# Substitutions in a minibinder against an archaeal N-acetyltransferase domain-containing protein

Target sequence: MFTWCTAQSPAAWSEAWAEAACELFLSQTGESYTPRSLASLPVPTWNGNLMLLEHGPEEAVSTVGPQRLRGLLWTTPFKDVELRVVAFAVHGQLQGQGLGSKGWEMAIRAGKDEGLSGVRLEVRANNTGAIRFYERRGLKAEGHLHDYYTDGVGLLMRGPMPDDPPWEG

Starting minibinder, 75 residues: MKKTKRKRFSIEIKGKSLIVEVEQEDGEITIRVLEAVNMDEEDIIDMLEDYSFQILSRLAAAGFSVSKADFKIES

Here is the predicted structure of the unmutated complex.
Amino acid sequence: MFTWCTAQSPAAWSEAWAEAACELFLSQTGESYTPRSLASLPVPTWNGNLMLLEHGPEEAVSTVGPQRLRGLLWTTPFKDVELRVVAFAVHGQLQGQGLGSKGWEMAIRAGKDEGLSGVRLEVRANNTGAIRFYERRGLKAEGHLHDYYTDGVGLLMRGPMPDDPPWEG
Amino acid sequence: MKKTKRKRFSIEIKGKSLIVEVEQEDGEITIRVLEAVNMDEEDIIDMLEDYSFQILSRLAAAGFSVSKADFKIES
Repeated sequence: MFTWCTAQSPAAWSEAWAEAACELFLSQTGESYTPRSLASLPVPTWNGNLMLLEHGPEEAVSTVGPQRLRGLLWTTPFKDVELRVVAFAVHGQLQGQGLGSKGWEMAIRAGKDEGLSGVRLEVRANNTGAIRFYERRGLKAEGHLHDYYTDGVGLLMRGPMPDDPPWEG
Repeated sequence: MKKTKRKRFSIEIKGKSLIVEVEQEDGEITIRVLEAVNMDEEDIIDMLEDYSFQILSRLAAAGFSVSKADFKIES
């Protein structure tokens, strides 16, 4: 089973958890963090900071170790206005199962509960799959970051928080 | 022996562009504006504040020893 749960900030993580996160980012995004450099990221402990864990059906999620880390969705309430997606990775073997959409919806709910009115992020311009994912969720390209990624141009995307479903009115 | 790390960043948004160079020497960080197009001083400060996290993230990935406090912007 796979469950998204709230994560502590990277600064609060043990070295074993930080190493697991570094391995996930390297394998899924190509980013080369160290445990120390992860700790410098301004990612708070809050309901929009999420990790995806693999666990047995009867196994408590709170008991699983860093070897079970399968995804990360780190966000921050940027300037009390926008939900900024800091990092978003799901293990490639799990992609296409709606797990990314579920994590995204949880982060959006957390941002709305905090009164945030928009969403912002960066993505590699050649990552057409991620760009489509974000475009379907109302984000649009607004600018470029050069030298941000070692292998290409970064695309700045922003959009409004999605409206509530009609049933929540 | 001194170790110096340098990294340039370019940000282009809505007809405005900014090129900065970040240097770390003996643990001290400096940020220098190399070029600004269609931007006044307030625009430069706002862009550096808005994208300080992106810059910080790339510096960390490049092996810099940085924190959010290192991105002081003069008013």

The binder's first strand pairs with a target strand at H144 and H146, while its first helix lies across target P42, K79, R84, R120 and L156. All structures and outcomes here are computed, with no measured affinities behind them. Each variant is built on the running best, initially the starting design, and compared with it.

## E12Q+E49D

Problem: Binder E12 pairs its backbone with target H144, and helix residue E49 grazes target F78 and K79. What does E12Q+E49D do?

Solution: Predicted binding is essentially unchanged, and the starting design stays. The variant cannot be placed reliably, so its contacts are unknown.

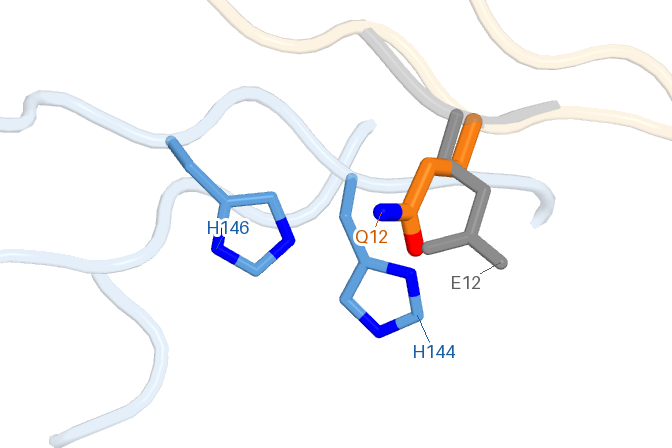
E12Q near target H144 and H146, with the old side chain gray, the new one orange and target residues blue. The close-ups each come from a single predicted structure, whose polar contacts are dashed; some don't hold up in repeat predictions, and the text doesn't count them.

## E12D+D50A+A61P

Problem: Besides E12's strand pairing, the binder helix has D50 salt-bridged to target K79 and A61 brushing target E31 and S32. How does E12D+D50A+A61P fare?

Solution: It ranks lower, with no trustworthy pose. Removing a salt bridge or putting proline in a helix could each be responsible.

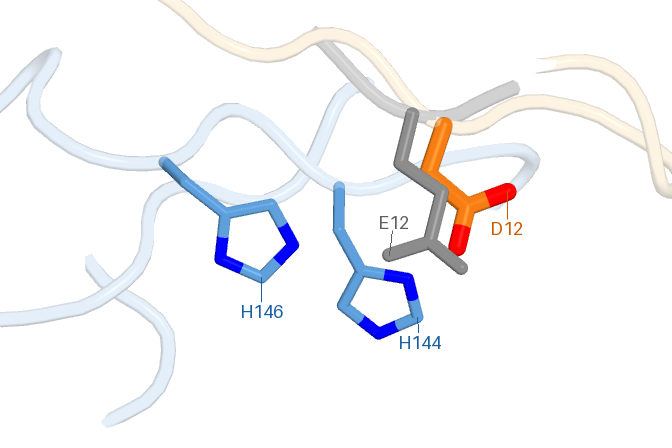
E12D beside target H144 and H146.

## R8K+K14R+E49D

Problem: Binder strand residue R8 skims target D147, loop residue K14 skims target E142, and E49 grazes target F78 and K79. What follows from R8K+K14R+E49D?

Solution: The ranking is about level, and nothing is kept. D49 gains a salt bridge to target K79, but K8 stays peripheral and R14 finds no steady partner.

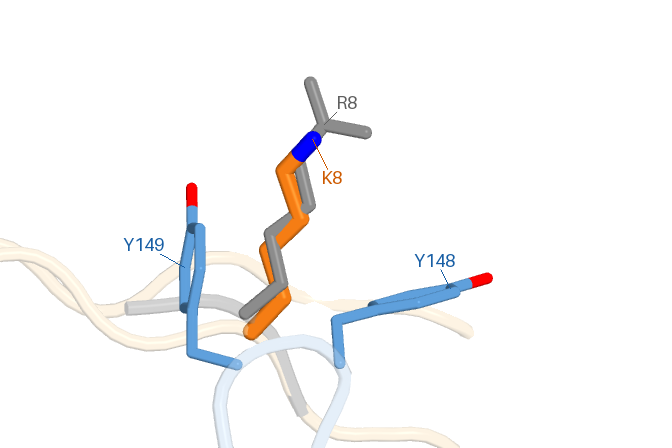
R8K with target Y148 and Y149.

## K7P+S57Q

Problem: Binder K7, in a loop, only brushes target D147, and helix residue S57 hardly reaches target Y33 and L41. How does K7P+S57Q compare?

Solution: Predicted affinity is higher, making this the running best. Q57 hydrogen-bonds to target Y33, R84 and the V86 backbone, and rests against L41 and V86. P7 makes no lasting contact. Glutamine's reach plausibly fills a gap that serine leaves, though neither substitution is tested alone.

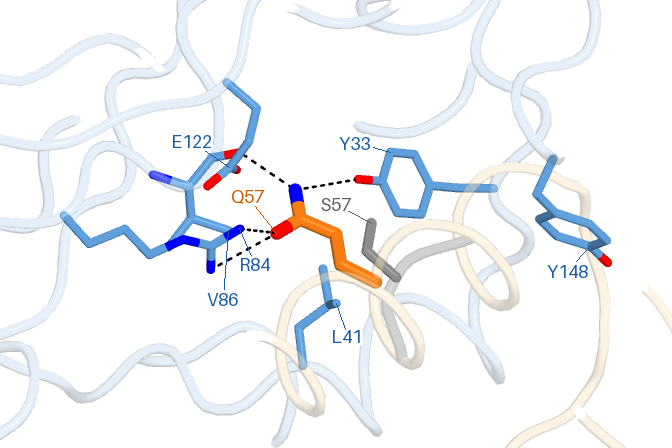
S57Q among target Y33, L41, R84 and V86.

## I11L

Problem: Binder I11, in the pairing strand, leans on target L145. What does I11L change?

Solution: The predicted gain is large, and I11L is carried forward. Leucine still meets target L145, but now binder F9 does too, and binder R8 pairs its backbone with target Y148. Some other contacts go. Leucine's different branching may let the strand settle along more of the target's edge.

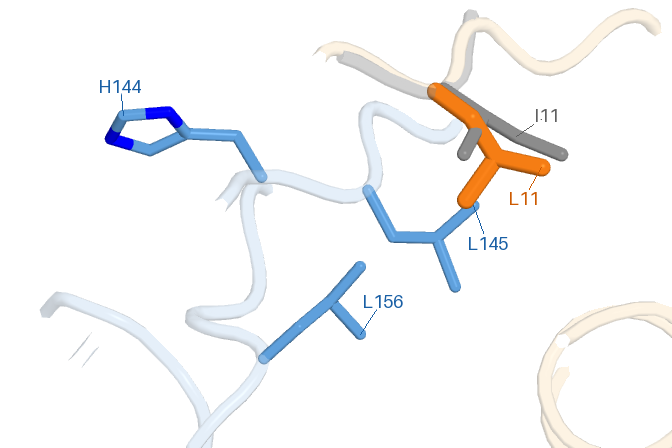
I11L with target H144, L145 and L156.

## Q54Y+I55L

Problem: In the binder helix, Q54 lightly touches target R84, E122, L145 and L156, and I55 grazes L145. What comes of Q54Y+I55L?

Solution: Predicted binding is reduced. Y54 lies against target E122, L145, D147 and G154, hydrogen-bonding to the G154 backbone, and L55 meets target D147. However, binder F9 leaves target L145 and binder F53 leaves target V86, suggesting that the new contacts displace useful ones.

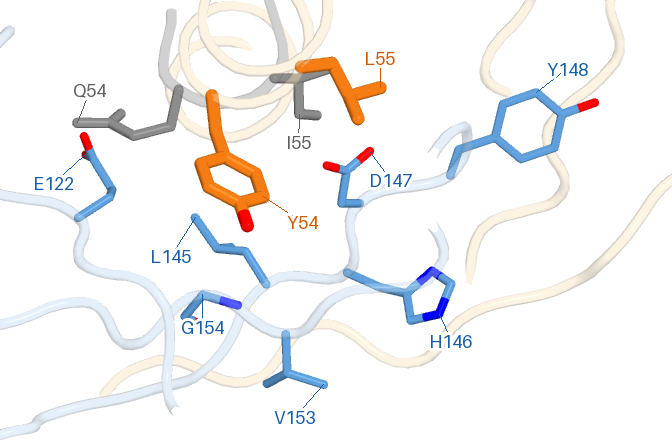
Q54Y+I55L near target E122, L145, D147 and G154.

## D50N+Y51H

Problem: Binder D50 salt-bridges target K79, and its helix neighbor Y51 lies against target R120 and L156 while hydrogen-bonding to E142. How does D50N+Y51H rank?

Solution: About the same, so the running best stands. N50 hydrogen-bonds to target K79, H51 does so to target R120, and binder Q54 settles against target L156. These replacements may offset what is lost.

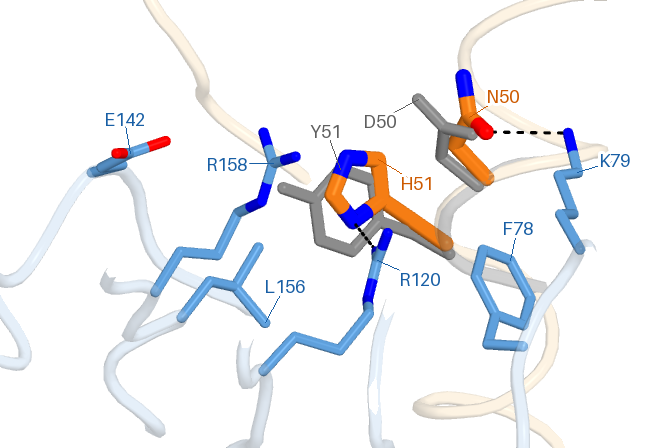
D50N+Y51H with target K79, R120, E142 and L156.

## F53Q

Problem: The ring of binder F53 extends from the helix against target P42, R84 and V86. What is the effect of F53Q?

Solution: The variant is predicted to bind much more weakly. Of those target residues, Q53 retains only P42. A polar, flexible side chain is probably a poor substitute for a ring covering proline, valine and the stem of arginine.

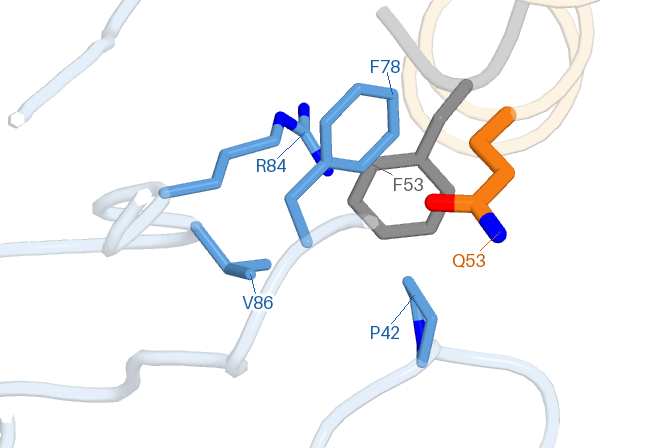
F53Q facing target P42, R84 and V86.

## I55L

Problem: Binder I55 has just a glancing contact with target L145. What does I55L do by itself?

Solution: It ranks far lower. L55 reaches target Y148, while binder R8 loses its pairing there and binder F9 leaves target L145. The strand's far end gains contacts around target E142, apparently too little to compensate. Even with Q54Y, leucine here accompanies the loss of F9's contact, so it may disturb how helix and strand fit together.

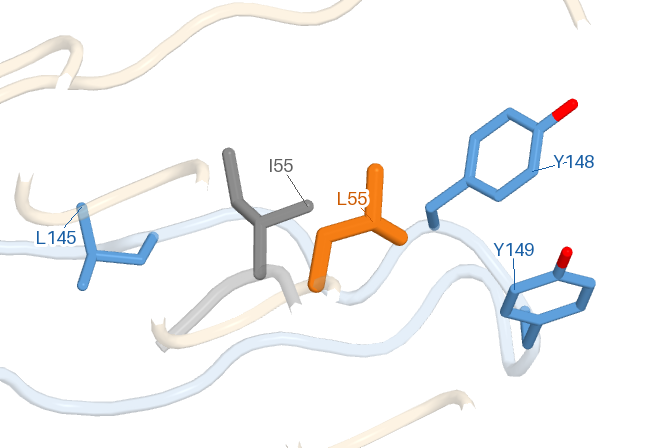
I55L near target L145, Y148 and Y149.

## P7A+F9L+E12A

Problem: Binder P7 brushes target Y149, F9 rests against target L145 and D147, and E12 pairs with target H144. Where does P7A+F9L+E12A land?

Solution: Predicted affinity is much lower. The pose is too uncertain to explain why, or to single out one substitution.

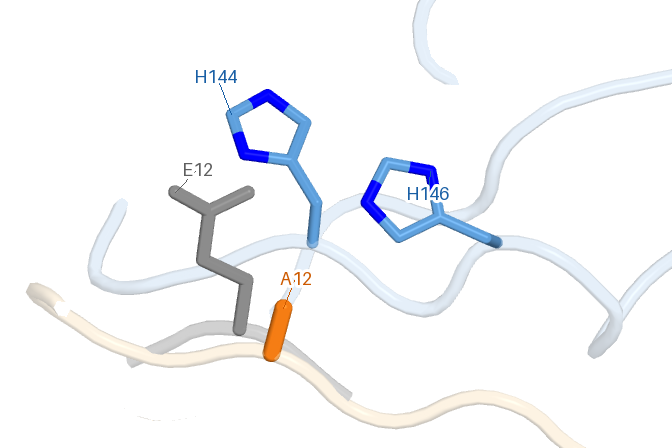
E12A beside target H144 and H146.

## R58Q+F64L

Problem: Binder helix residue R58 salt-bridges target E122 but sits near the like charge of target R124. Binder F64, in a loop, skims target S37 and S40. What happens with R58Q+F64L?

Solution: The result is a predicted loss. Q58 hydrogen-bonds to target E122 and touches L145, L64 remains marginal, and binder V66 stops resting on target S40. Giving up the salt bridge may cost more than relieving the repulsion returns, although F64L could contribute.

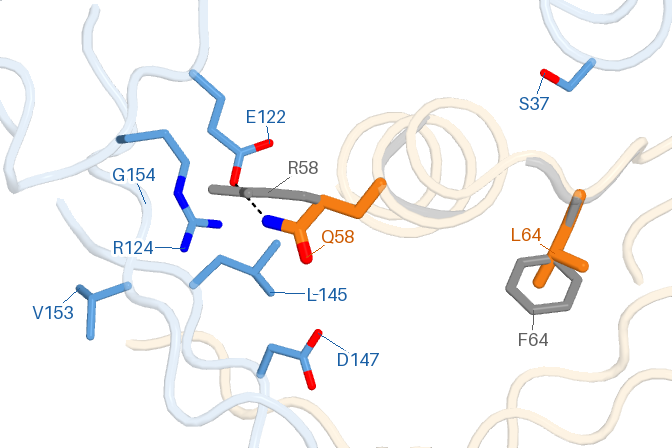
R58Q+F64L with target S37, E122, R124 and L145.

## D50E+F53E+F64L

Problem: Binder D50 pairs its charge with target K79, F53 covers target P42, R84 and V86, and F64 grazes target S37 and S40. How does D50E+F53E+F64L do?

Solution: It ranks lower. E50 switches its salt bridge to target R120, E53 touches target P42 and F78 but leaves R84 and V86, and L64 stays peripheral. Strand pairing at target Y148 also goes. Losing the ring is a likely contributor, given F53Q.

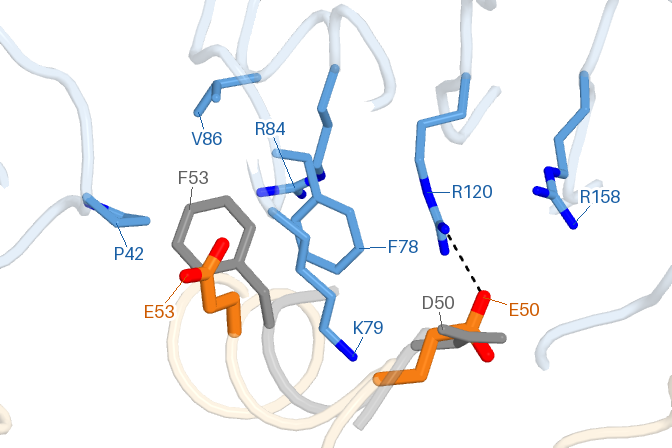
D50E+F53E among target P42, F78, K79, R84, V86 and R120.

## E12Y+F53Y

Problem: Binder E12 holds target H144 through its backbone, and F53 sits against target P42, R84 and V86. What does E12Y+F53Y bring?

Solution: Predicted binding is greatly reduced. Y12 keeps the pairing and adds contact with target H146. Y53 touches target P42 and F78 but leaves R84 and V86, and pairing at target Y148 disappears. The added hydroxyl may not fit, though its effect is not isolated.

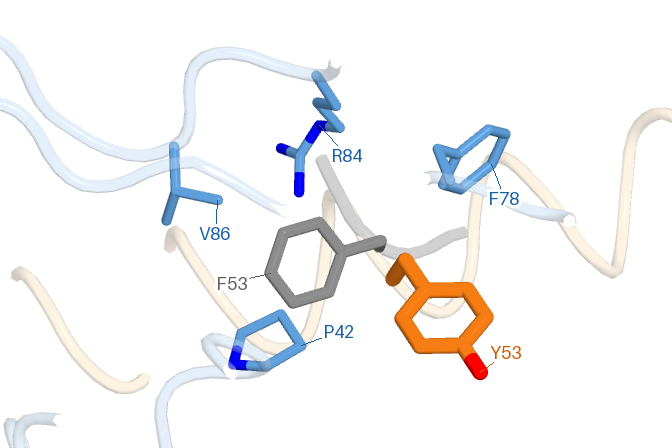
F53Y with target P42, F78, R84 and V86.

## S10Q+R58K+V66I

Problem: Binder S10 pairs with target H146 and touches Y148, R58 salt-bridges target E122, and loop residue V66 hydrogen-bonds to and rests on target S40. How does S10Q+R58K+V66I compare?

Solution: Predicted affinity is about unchanged, and the variant is not adopted. Q10 keeps its pairing and adds a hydrogen bond to target Y148, K58 preserves the salt bridge, and I66 loosens from target S40. The changes may cancel out.

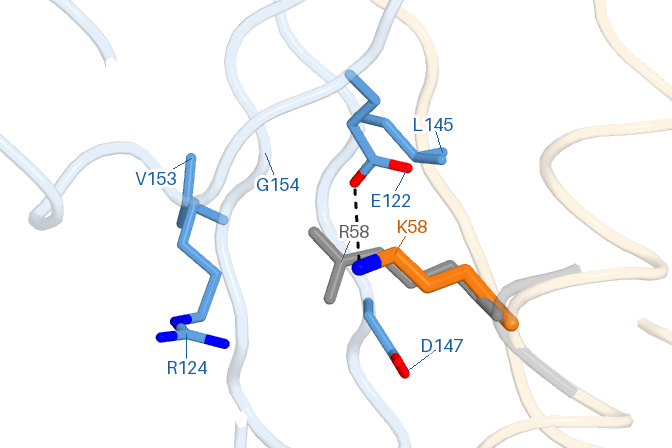
R58K near target E122, R124 and L145.

## R8K+K14H+A62K

Problem: Binder R8 pairs with and leans on target Y148, K14 skims target E142, and helix residue A62 grazes target S32. What results from R8K+K14H+A62K?

Solution: This variant is predicted to bind more tightly and becomes the running best. K8 keeps its hold on target Y148, H14 rests against target E142, and K62 salt-bridges target D147. Binder R58 also no longer crowds target R124. The new contacts plausibly help, but the credit cannot be divided.

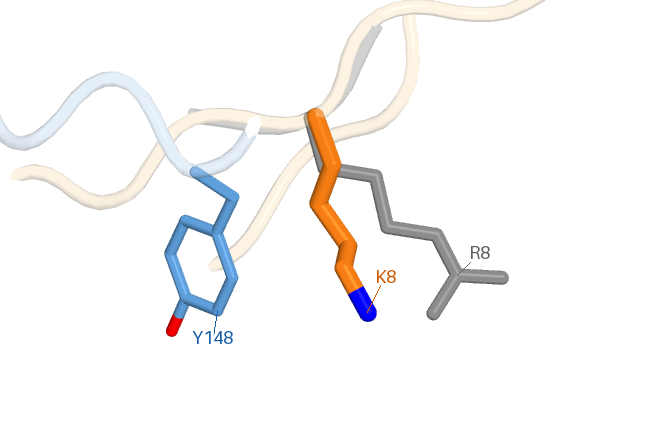
R8K beside target Y148.

## K8M+L11F+F53Y

Problem: Binder K8 pairs with target Y148, L11 meets target L145, and F53 covers target P42, R84 and V86. What does K8M+L11F+F53Y do?

Solution: It ranks much lower. M8 and F11 keep their predecessors' partners, but Y53 exchanges target V86 for F78, and binder R58 loses its salt bridge to target E122. The larger side chains may shift the helix. Every replacement tried at 53 loses target V86.

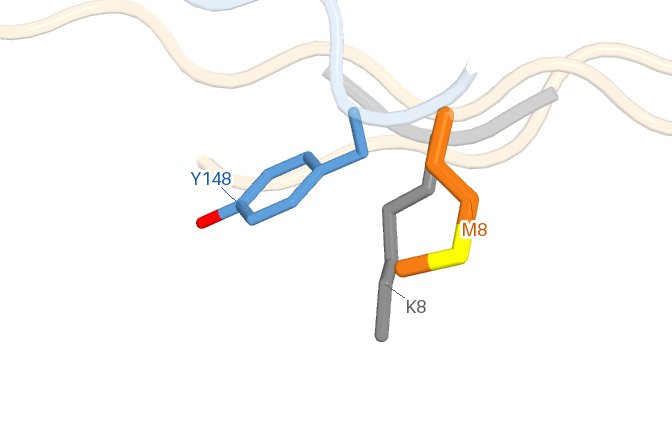
K8M beside target Y148.

## A61K

Problem: Binder A61, late in the helix, nestles against target E31 and Y33 and makes a backbone hydrogen bond with S32. What is the effect of A61K?

Solution: Predicted affinity is lower. K61 salt-bridges target E31, and the following binder loop gains contacts at target S40 and L41. Yet binder positions 61 and 63 both lose their backbone bonds to target S32, suggesting that this close approach needs a small side chain.

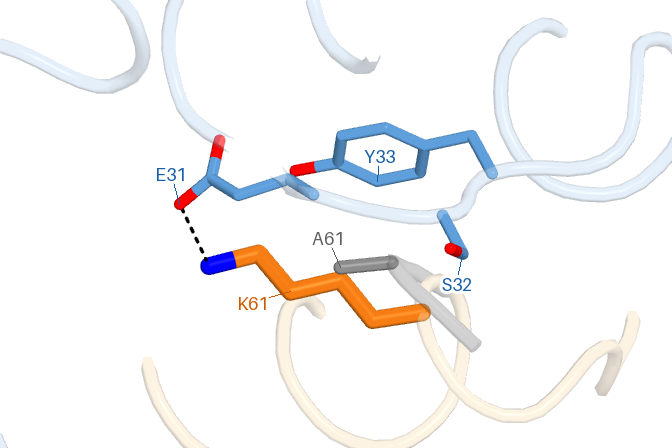
A61K with target E31, S32 and Y33.

## What the predictions favor

The best design overall carries K7P+R8K+I11L+K14H+S57Q+A62K and ranks far higher than the start.

Final sequence: MKKTKRPKFSLEIHGKSLIVEVEQEDGEITIRVLEAVNMDEEDIIDMLEDYSFQILQRLAAKGFSVSKADFKIES

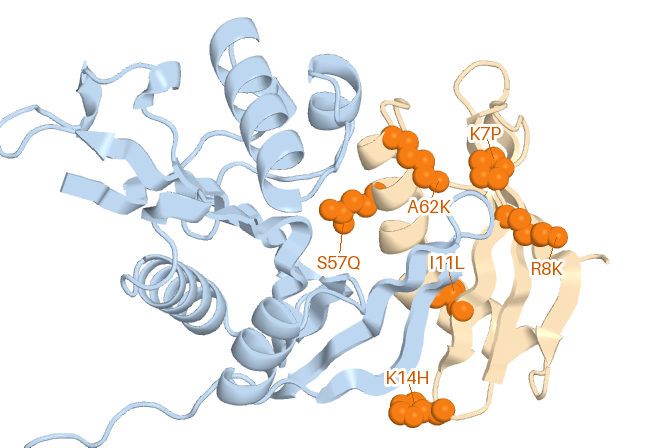
The final complex, with the target pale blue, the binder pale orange and side chains that differ from the start as orange spheres.

The predictions favor a binder strand whose positions 8, 10 and 12 pair through their backbones with target Y148, H146 and H144, with F9 and leucine at 11 against target L145.

In the binder helix, they favor phenylalanine at 53 over target P42, R84 and V86, isoleucine at 55, and a small alanine at 61. Support for the other side chains comes from combined substitutions: glutamine at 57 reaching target Y33 and V86, positive charges at 58 and 62 facing target E122 and D147, and histidine at loop position 14 against target E142. Binder positions 50 and 51 tolerate asparagine and histidine together.

The substitutions to avoid are polar replacements at 53, leucine at 55 and lysine at 61. More generally, the predictions disfavor new side-chain contacts that come at the cost of backbone bonds to target Y148 or S32.